# Nanobody substitutions against a PilZ domain-containing protein

A glutamine stands out among the largely hydrophobic strand residues at this site on the target, a PilZ domain-containing protein. The binder is a 117-residue nanobody. All structures and binding effects here come from computation, not measurement.

Target: MNRLRFLRSPSPAPRPRRFAYPVPWRVDRSAAPHLRLVNDGREPLSGVTVSVAGGSRLRVSGPSSVQPGEAVRASVSGRHPERDTVLVVRWFPPDGREYLWQISL

Starting nanobody: QVQLQESGGGLVQAGGSLRLSCAASGSIIRFKFMGWYRQAPGKQRELVAVIKRGKPVYADSVKGRFTISRDNAKNTVYLQMDSLRPEDTAVYYCNAKLSEDYPEGYWGQGTQVTVSS

Co-folded model of the target and the binder:
């Protein structure tokens, strides 16, 4: 189907993968509660967003197109963010597939 | 090979309830995350609810109205949806992951939920 400028995600149906695709992000927690999501892969990642579930508040800064070595910063606040928070990181590598990655703090 | 099968979607009036089920078949695998995403027309797929090591976590938009639960013996996750609103209209997808190291995990084919006003 069309790959339009709207960056619409690929088909919602399961998509077979011929080989594993490891998460390209390194999560740097050294300055908690400020997290850095560093692109440790070899490809630029586009459409990068971070969202939160679990009652915590989230502030995100950084580019939505993240080159190798660049980072997105996420600051999470709440009563018990380690216990109660799930972040969802969304990105598109150059092949255009949408990836959704759930992380805990 | 693991397959996820959603069921329980359908058409319901606002204020109504539905219960979604997602059964995992194939090898016996204990998933680290099992949960639900949804995608409304023209929107990005968003997390609805997930069980992380026995603890439910909800998107703010559904908290207090939706309840996720898991039956480990049946390798099944449920989503009880109460006080449904038209904005809950979406395709609901079951998702399961073994670890945080790989983003793809397993996805169901989706089940349509339509909430009429």
């Amino acid at each position: 189907m069309n790959r339009l400028r709207f960056l619409r995600s690929p088909s919602p149906a399961p998509r077979p993968r011929r080989f594993a695709y490891p998460v390209p992000w390194r999560v740097d927690r050294s300055a908690a509660p400020h997290l850095r999501l560093v692109n440790d892969g070899r490809e630029p990642l586009s459409g990068v967003t971070v969202s939160v579930a679990g009652g915590s508040r989230l502030r995100v800064s950084g580019p939505s197109s993240v080159q190798p070595g660049e980072a997105v910063r996420a600051s999470v606040s709440g009563r018990h963010p380690e216990r109660d928070t799930v972040l969802v990181v969304r990105w598109f590598p150059p092949d255009g597939r949408e990836y959704l990655w759930q992380i805990s703090l | 090979q693991v397959q996820l099968q959603e069921s329980g979607g359908g058409l319901v009036q606002a204020g109504g309830s539905l219960r979604l089920s997602c059964a995992a078949s194939g090898s016996i695998i204990r998933f680290k995350f099992m949960g639900w995403y949804r995608q409304a027309p023209g929107k990005q797929r968003e997390l609805v609810a997930v069980i992380k090591r026995g603890k439910p976590v909800y998107a703010d938009s559904v908290k207090g109205r939706f309840t996720i639960s898991r039956d480990n013996a049946k390798n099944t996750v449920y989503l009880q949806m109460d006080s449904l609103r038209p904005e809950d209209t979406a395709v609901y997808y079951c998702n399961a992951k073994l670890s945080e190291d790989y983003p793809e995990g397993y996805w169901g084919q989706g089940t349509q939920v339509t909430v009429s006003s």

Numbering is sequential along each chain, not by an antibody scheme. Residues belong to the nanobody unless marked as the target's.

Initially, framework Y37 hydrogen-bonds to that glutamine, target Q102. CDR2 lies along target A53, G54 and V86, while CDR3 covers target Y21, V23 and Y99. Each candidate is built on and compared with the running best, and only improvements are carried forward.

## Y102S

Y102S is expected to weaken binding. In CDR3, the tyrosine rests against target A20, Y21 and P22, whereas serine only grazes target W101. Neighboring D101 also loses its backbone hydrogen bond to target V23, suggesting that a small polar residue supports this loop poorly.

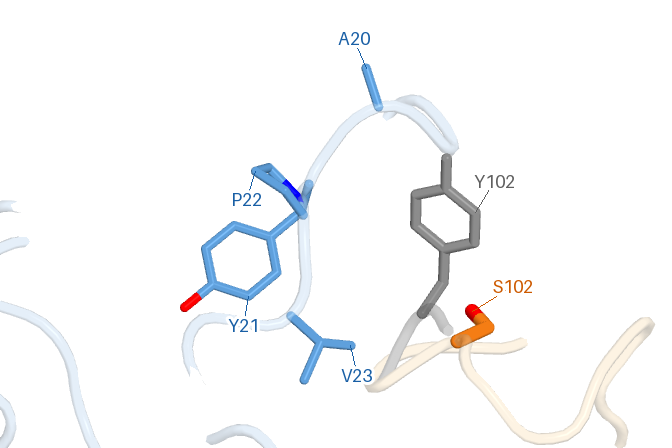
Y102S is shown near target A20, Y21, P22 and V23, with the old side chain gray, the new one orange and target residues blue. Dashes in these pictures mark polar contacts in a single prediction; some don't hold up in repeat predictions, and the text doesn't count them.

## V50Y

Against the running best, the V50Y variant is predicted to bind more weakly. This CDR2 valine lightly touches target V86 and Q102. Tyrosine presses against the glutamine, but the K55 salt bridge to target D84 and the E104 hydrogen bond to target Y99 disappear. The ring may be too bulky here.

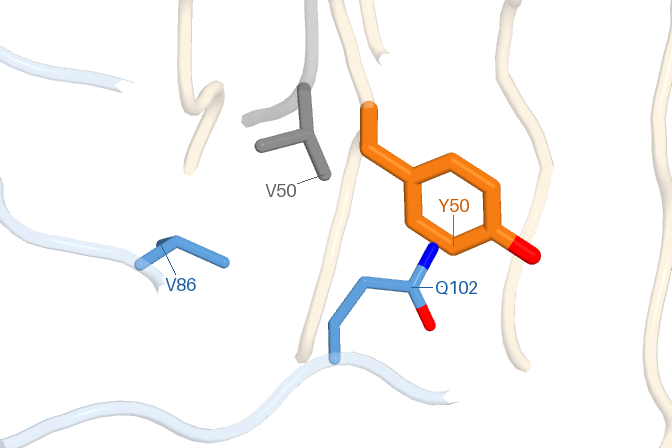
V50Y is shown with target V86 and Q102.

## P103S/E104P

As a result of P103S/E104P, predicted affinity is lost. The CDR3 proline nestles among target Y21, V23, W91 and Y99, a hydrophobic cluster that serine hardly reaches. The new P104 contacts target Y21 and Y99 but cannot keep glutamate's hydrogen bond to the latter. D101 and Y102 also lose contacts.

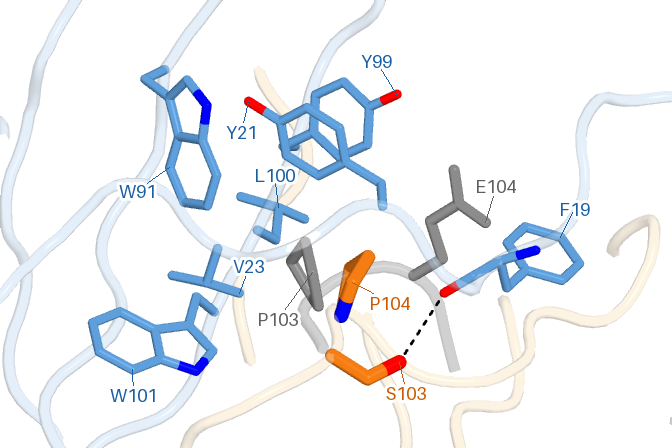
P103S/E104P is shown with target Y21, V23, W91 and Y99.

## F33Y

F33Y is expected to leave binding about as it is. Either ring at this CDR1 position only brushes target Q102, and the added hydroxyl finds no evident partner. F33 stays.

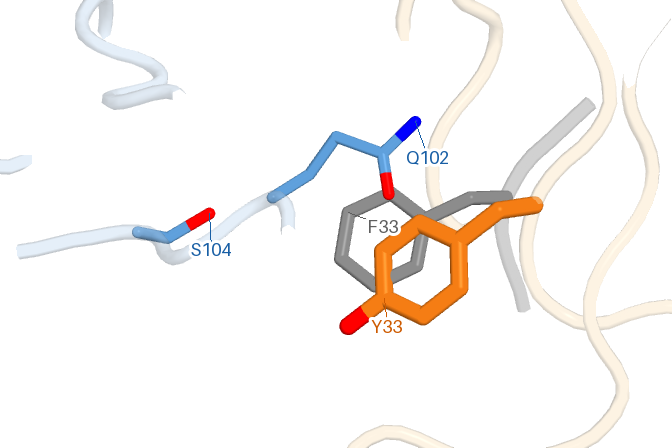
F33Y is shown beside target Q102 and S104.

## E100F

The E100F variant binds more weakly than the running best in the model. The backbone hydrogen bond from this CDR3 position to target W101 survives, and K97 gains a bond to target Q102, but the nanobody repositions. An aromatic ring may be hard to accommodate here.

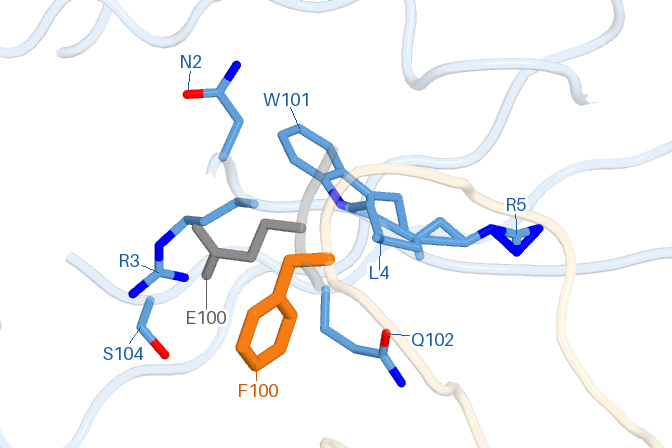
E100F is shown with target W101, Q102, S104 and N2 through R5.

## A59W

With A59W, computed affinity falls. The CDR2 alanine scarcely meets target A53, while tryptophan lies against target V52 and A53. However, K52 loses its hydrogen bond to target S104, so the added bulk may disturb contacts elsewhere.

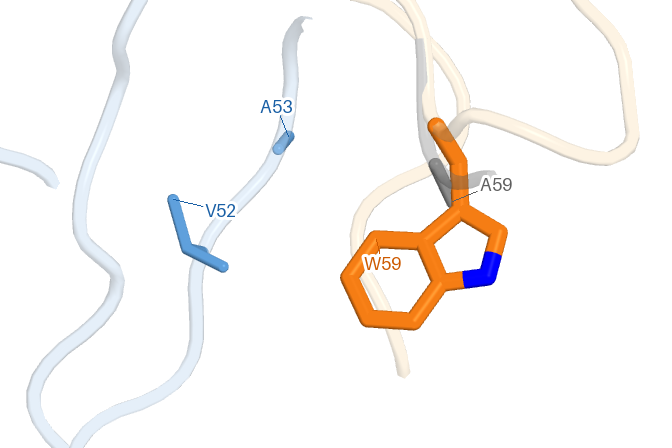
A59W is shown against target V52 and A53.

## Y58F

Y58F is expected to improve binding and enters the running best. Both CDR2 residues make the same backbone hydrogen bond with target G54, and E104 loses its bond to target Y99. The contacts do not explain why removing the hydroxyl helps.

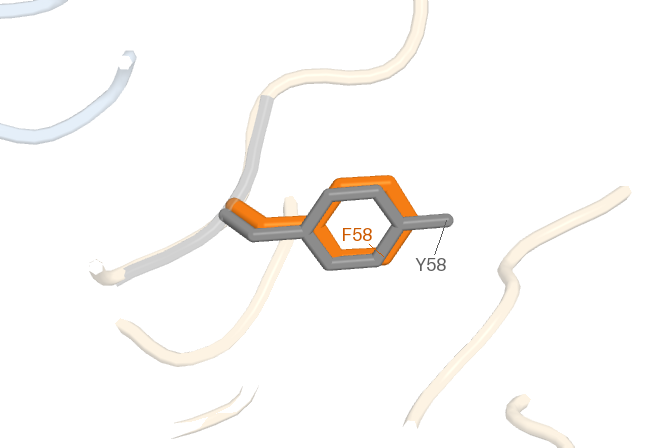
Y58F is shown with no target residue close enough to be drawn.

## V50I/K55E

The V50I/K55E variant and the running best are predicted to bind about equally. Isoleucine makes firmer contact with target Q102. In CDR2, glutamate removes a like-charge pairing with target R83, but gives up lysine's bond to that residue's backbone and its salt bridge with target D84. Gains and losses may cancel, and neither substitution is kept.

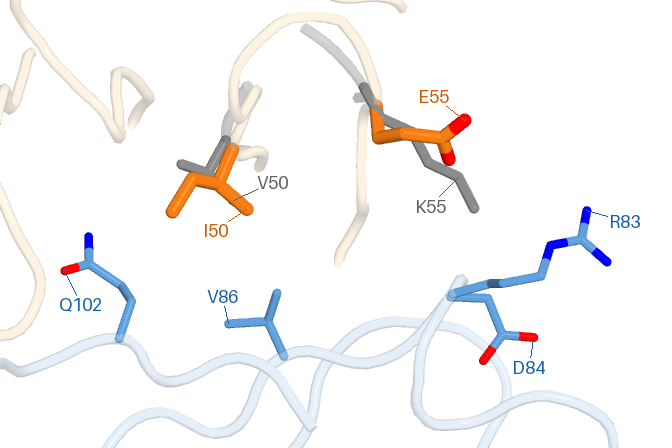
V50I/K55E is shown with target R83, D84, V86 and Q102.

## E100Y

E100Y costs predicted affinity. In the running best, E100 hydrogen-bonds to the backbone of target S104, and tyrosine retains only the bond to target W101. The K55 salt bridge also goes, and new contacts by L47 and K52 apparently do not compensate.

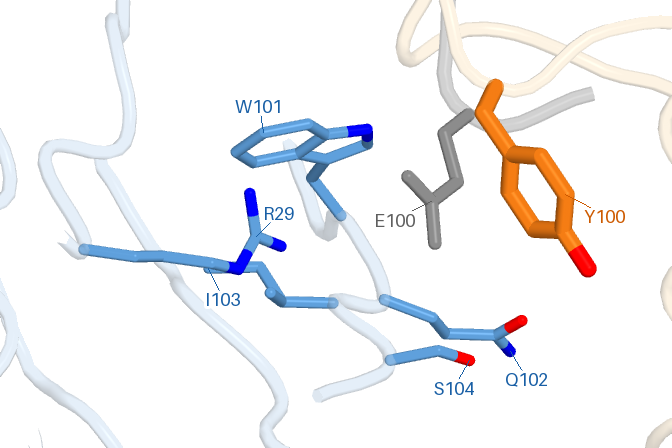
E100Y is shown with target R29, W101, Q102, I103 and S104.

## E100W

E100W is expected to weaken binding. Tryptophan leans on target Q102 but forfeits the bond to target S104, and the nanobody settles differently. With three aromatics faring worse, this position seems better served by flexible, charged glutamate.

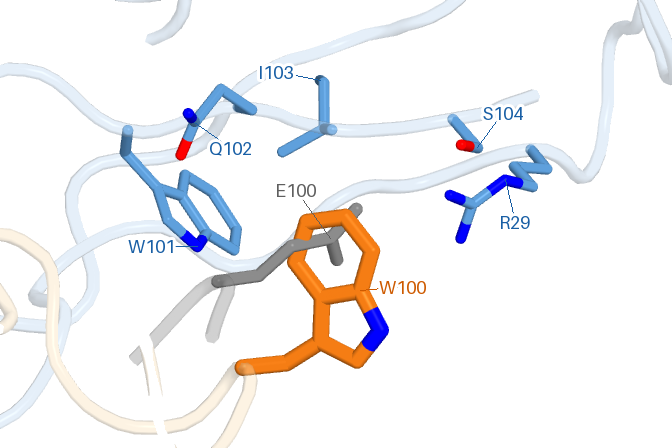
E100W is shown with target R29, W101, Q102, I103 and S104.

## P103S

Relative to the running best, the P103S variant is modelled as the weaker binder. Serine abandons target Y21, V23, W91 and Y99 and merely skims target W101. Tested alone, the substitution suggests that proline's nonpolar ring, and perhaps its rigidity, seats CDR3 in this cluster.

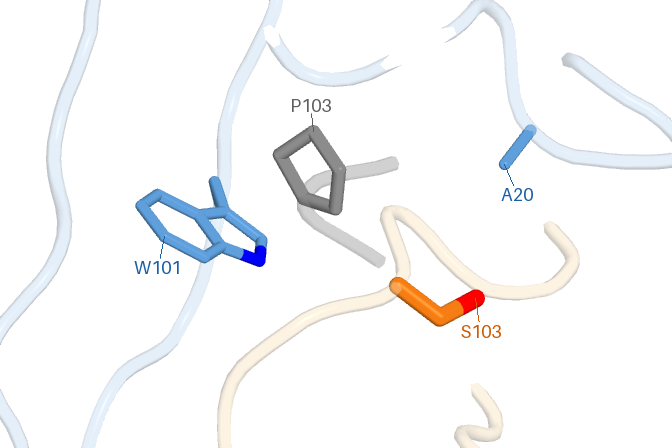
P103S is shown near target A20 and W101, with the old binder laid onto the new pose.

## V50Q

As a result of V50Q, computed affinity declines. Glutamine, like valine, makes only slight contact with target V86 and Q102, and N95 gains a hydrogen bond to the latter. The contacts give no clear cause, though a compact nonpolar residue may suit this spot best.

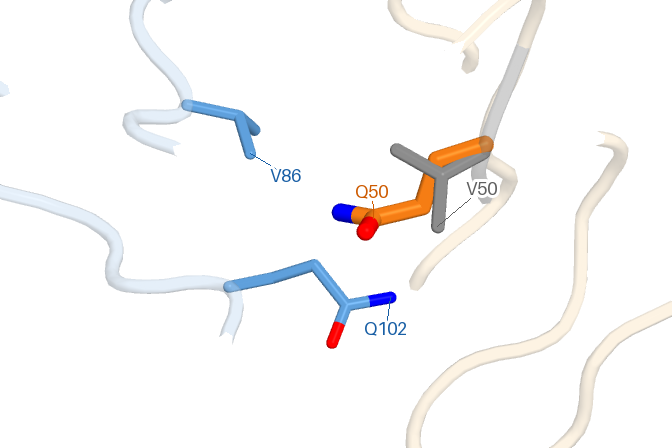
V50Q is shown with target V86 and Q102.

## V57F

V57F is expected to strengthen binding and joins Y58F in the running best. The CDR2 valine contacts target A53 and V86, and phenylalanine extends that coverage to target G54, D84 and T85. Its flat ring probably fits well over this patch of mostly short side chains. Framework Q44 and R45 also gain hydrogen bonds to target R90.

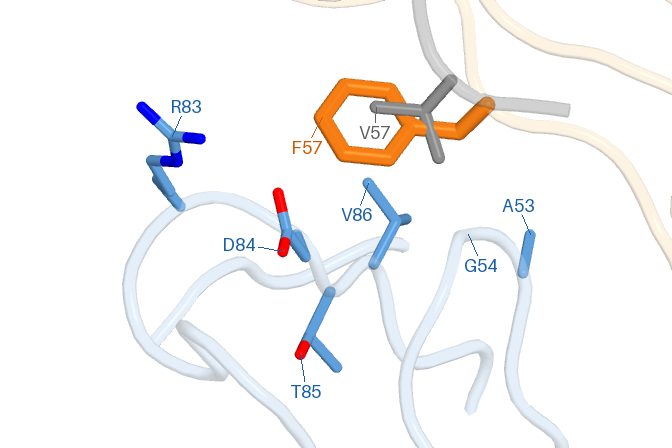
V57F is shown with target A53, G54, D84, T85 and V86.

## F58W

The F58W variant is predicted to bind less tightly than the running best. The backbone bond to target G54 persists, but framework K63 loses both its hydrogen bond and its close contact with that glycine. The larger ring may crowd the lysine away.

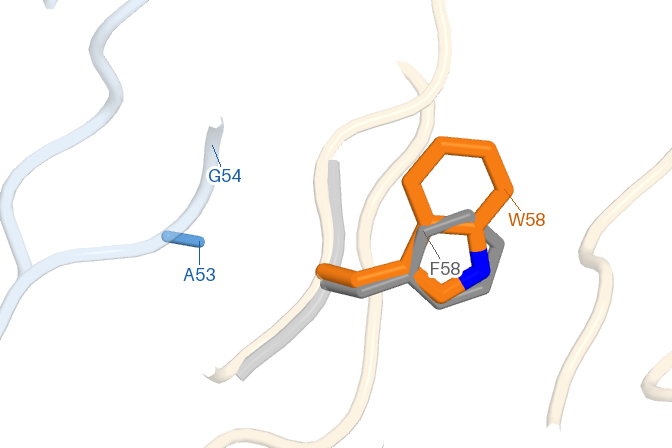
F58W is shown beside target A53 and G54.

## F58Y/P103R

With F58Y/P103R, predicted affinity drops sharply. Position 58 keeps its backbone bond, but arginine leaves the hydrophobic cluster, only grazing target Y21 and V23. The binding geometry changes, and K97 loses contacts with target L100 and Q102. Both substitutions may contribute, since one reverses an earlier gain and the other replaces proline with a charged residue.

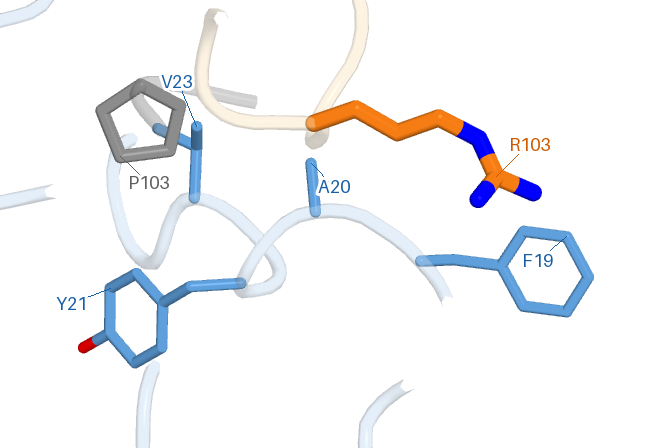
P103R is shown near target Y21 and V23, with the old binder laid onto the new pose.

## F57N/E104P

F57N/E104P is expected to weaken binding greatly. It removes the ring covering target A53 and V86, and puts proline where glutamate lies against target Y99. The complex cannot be modelled reliably, so the new contacts and each substitution's share are unknown.

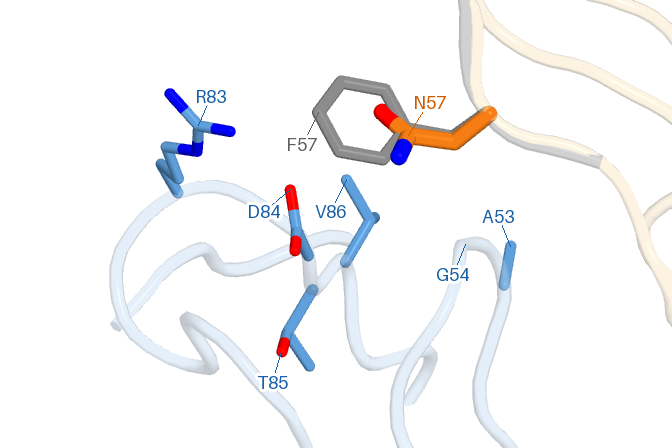
F57N is shown near target A53, G54, D84, T85 and V86, with the variant laid onto the earlier design's pose.

## F33H/P103F

The F33H/P103F variant binds far more weakly than the running best in the model. F33 by now rests on target Q102, whereas histidine makes no consistent contact. Of proline's partners, F103 keeps only target Y21, and the nanobody moves. Hydrophobicity alone may not suffice at 103, although the two effects cannot be separated.

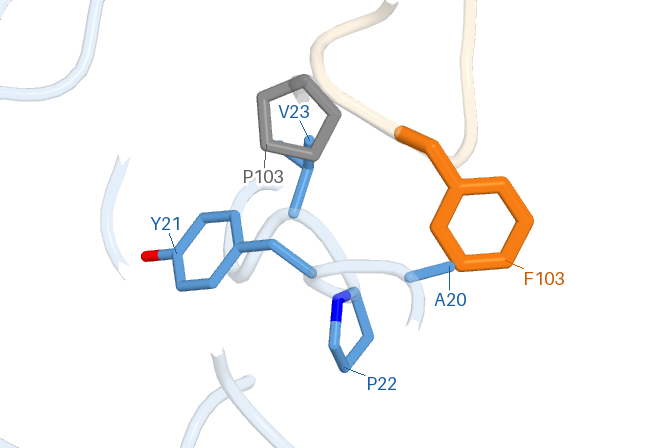
P103F is shown near target Y21, P22 and V23, with the old binder laid onto the new pose.

## K97Q/Y102I

As a result of K97Q/Y102I, predicted affinity is gained, and both substitutions are kept. In CDR3, glutamine trades lysine's bond to the target L100 backbone for bonds to the backbone and side chain of target Q102, which N95 also engages. An amide can both donate and accept hydrogen bonds, which may suit this partner. Isoleucine gives up target Y21 and P22 and only skims target V23 and W101, so tyrosine is not essential here. Neither substitution is tested alone.

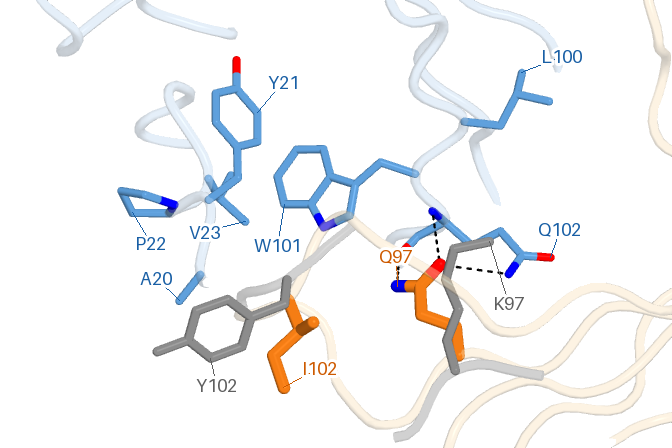
K97Q/Y102I is shown with target Y21, P22, V23, L100, W101 and Q102.

## Final design

The overall best carries V57F/Y58F/K97Q/Y102I. It is predicted to bind far better than the starting nanobody, with a confidently modelled interface.

Final nanobody: QVQLQESGGGLVQAGGSLRLSCAASGSIIRFKFMGWYRQAPGKQRELVAVIKRGKPFFADSVKGRFTISRDNAKNTVYLQMDSLRPEDTAVYYCNAQLSEDIPEGYWGQGTQVTVSS

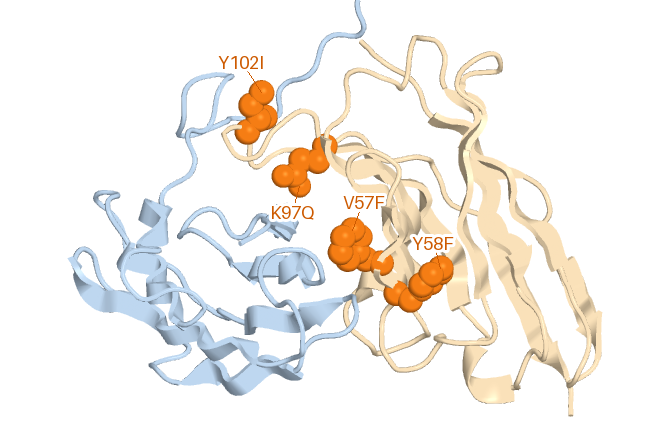
The whole final complex is shown with the target pale blue, the binder pale orange and side chains that differ from the start as orange spheres.

## What the target wants

The predictions favor hydrogen-bonding partners around target Q102, supplied by Y37, N95 and Q97, with nonpolar contact on either side. Phenylalanine at 57 covers the patch around target A53 and V86, while proline at 103 fits among target Y21, V23, W91 and Y99. Phenylalanine is also preferred at 58, whose direct bond comes from the backbone.

Glutamate is favored at 100, where it finally forms a salt bridge with target R29 and hydrogen-bonds to target S104. E104 pairs with target R97, and framework Y37, L47 and W107 cover target V88 and L100, though those framework positions are never varied.

The predictions disfavor aromatics at 100, tryptophan at 58 or 59, tyrosine or glutamine at 50, serine at 102, and every tested design lacking P103. Added bulk appears to help only where it extends contact while leaving the surrounding interface largely intact.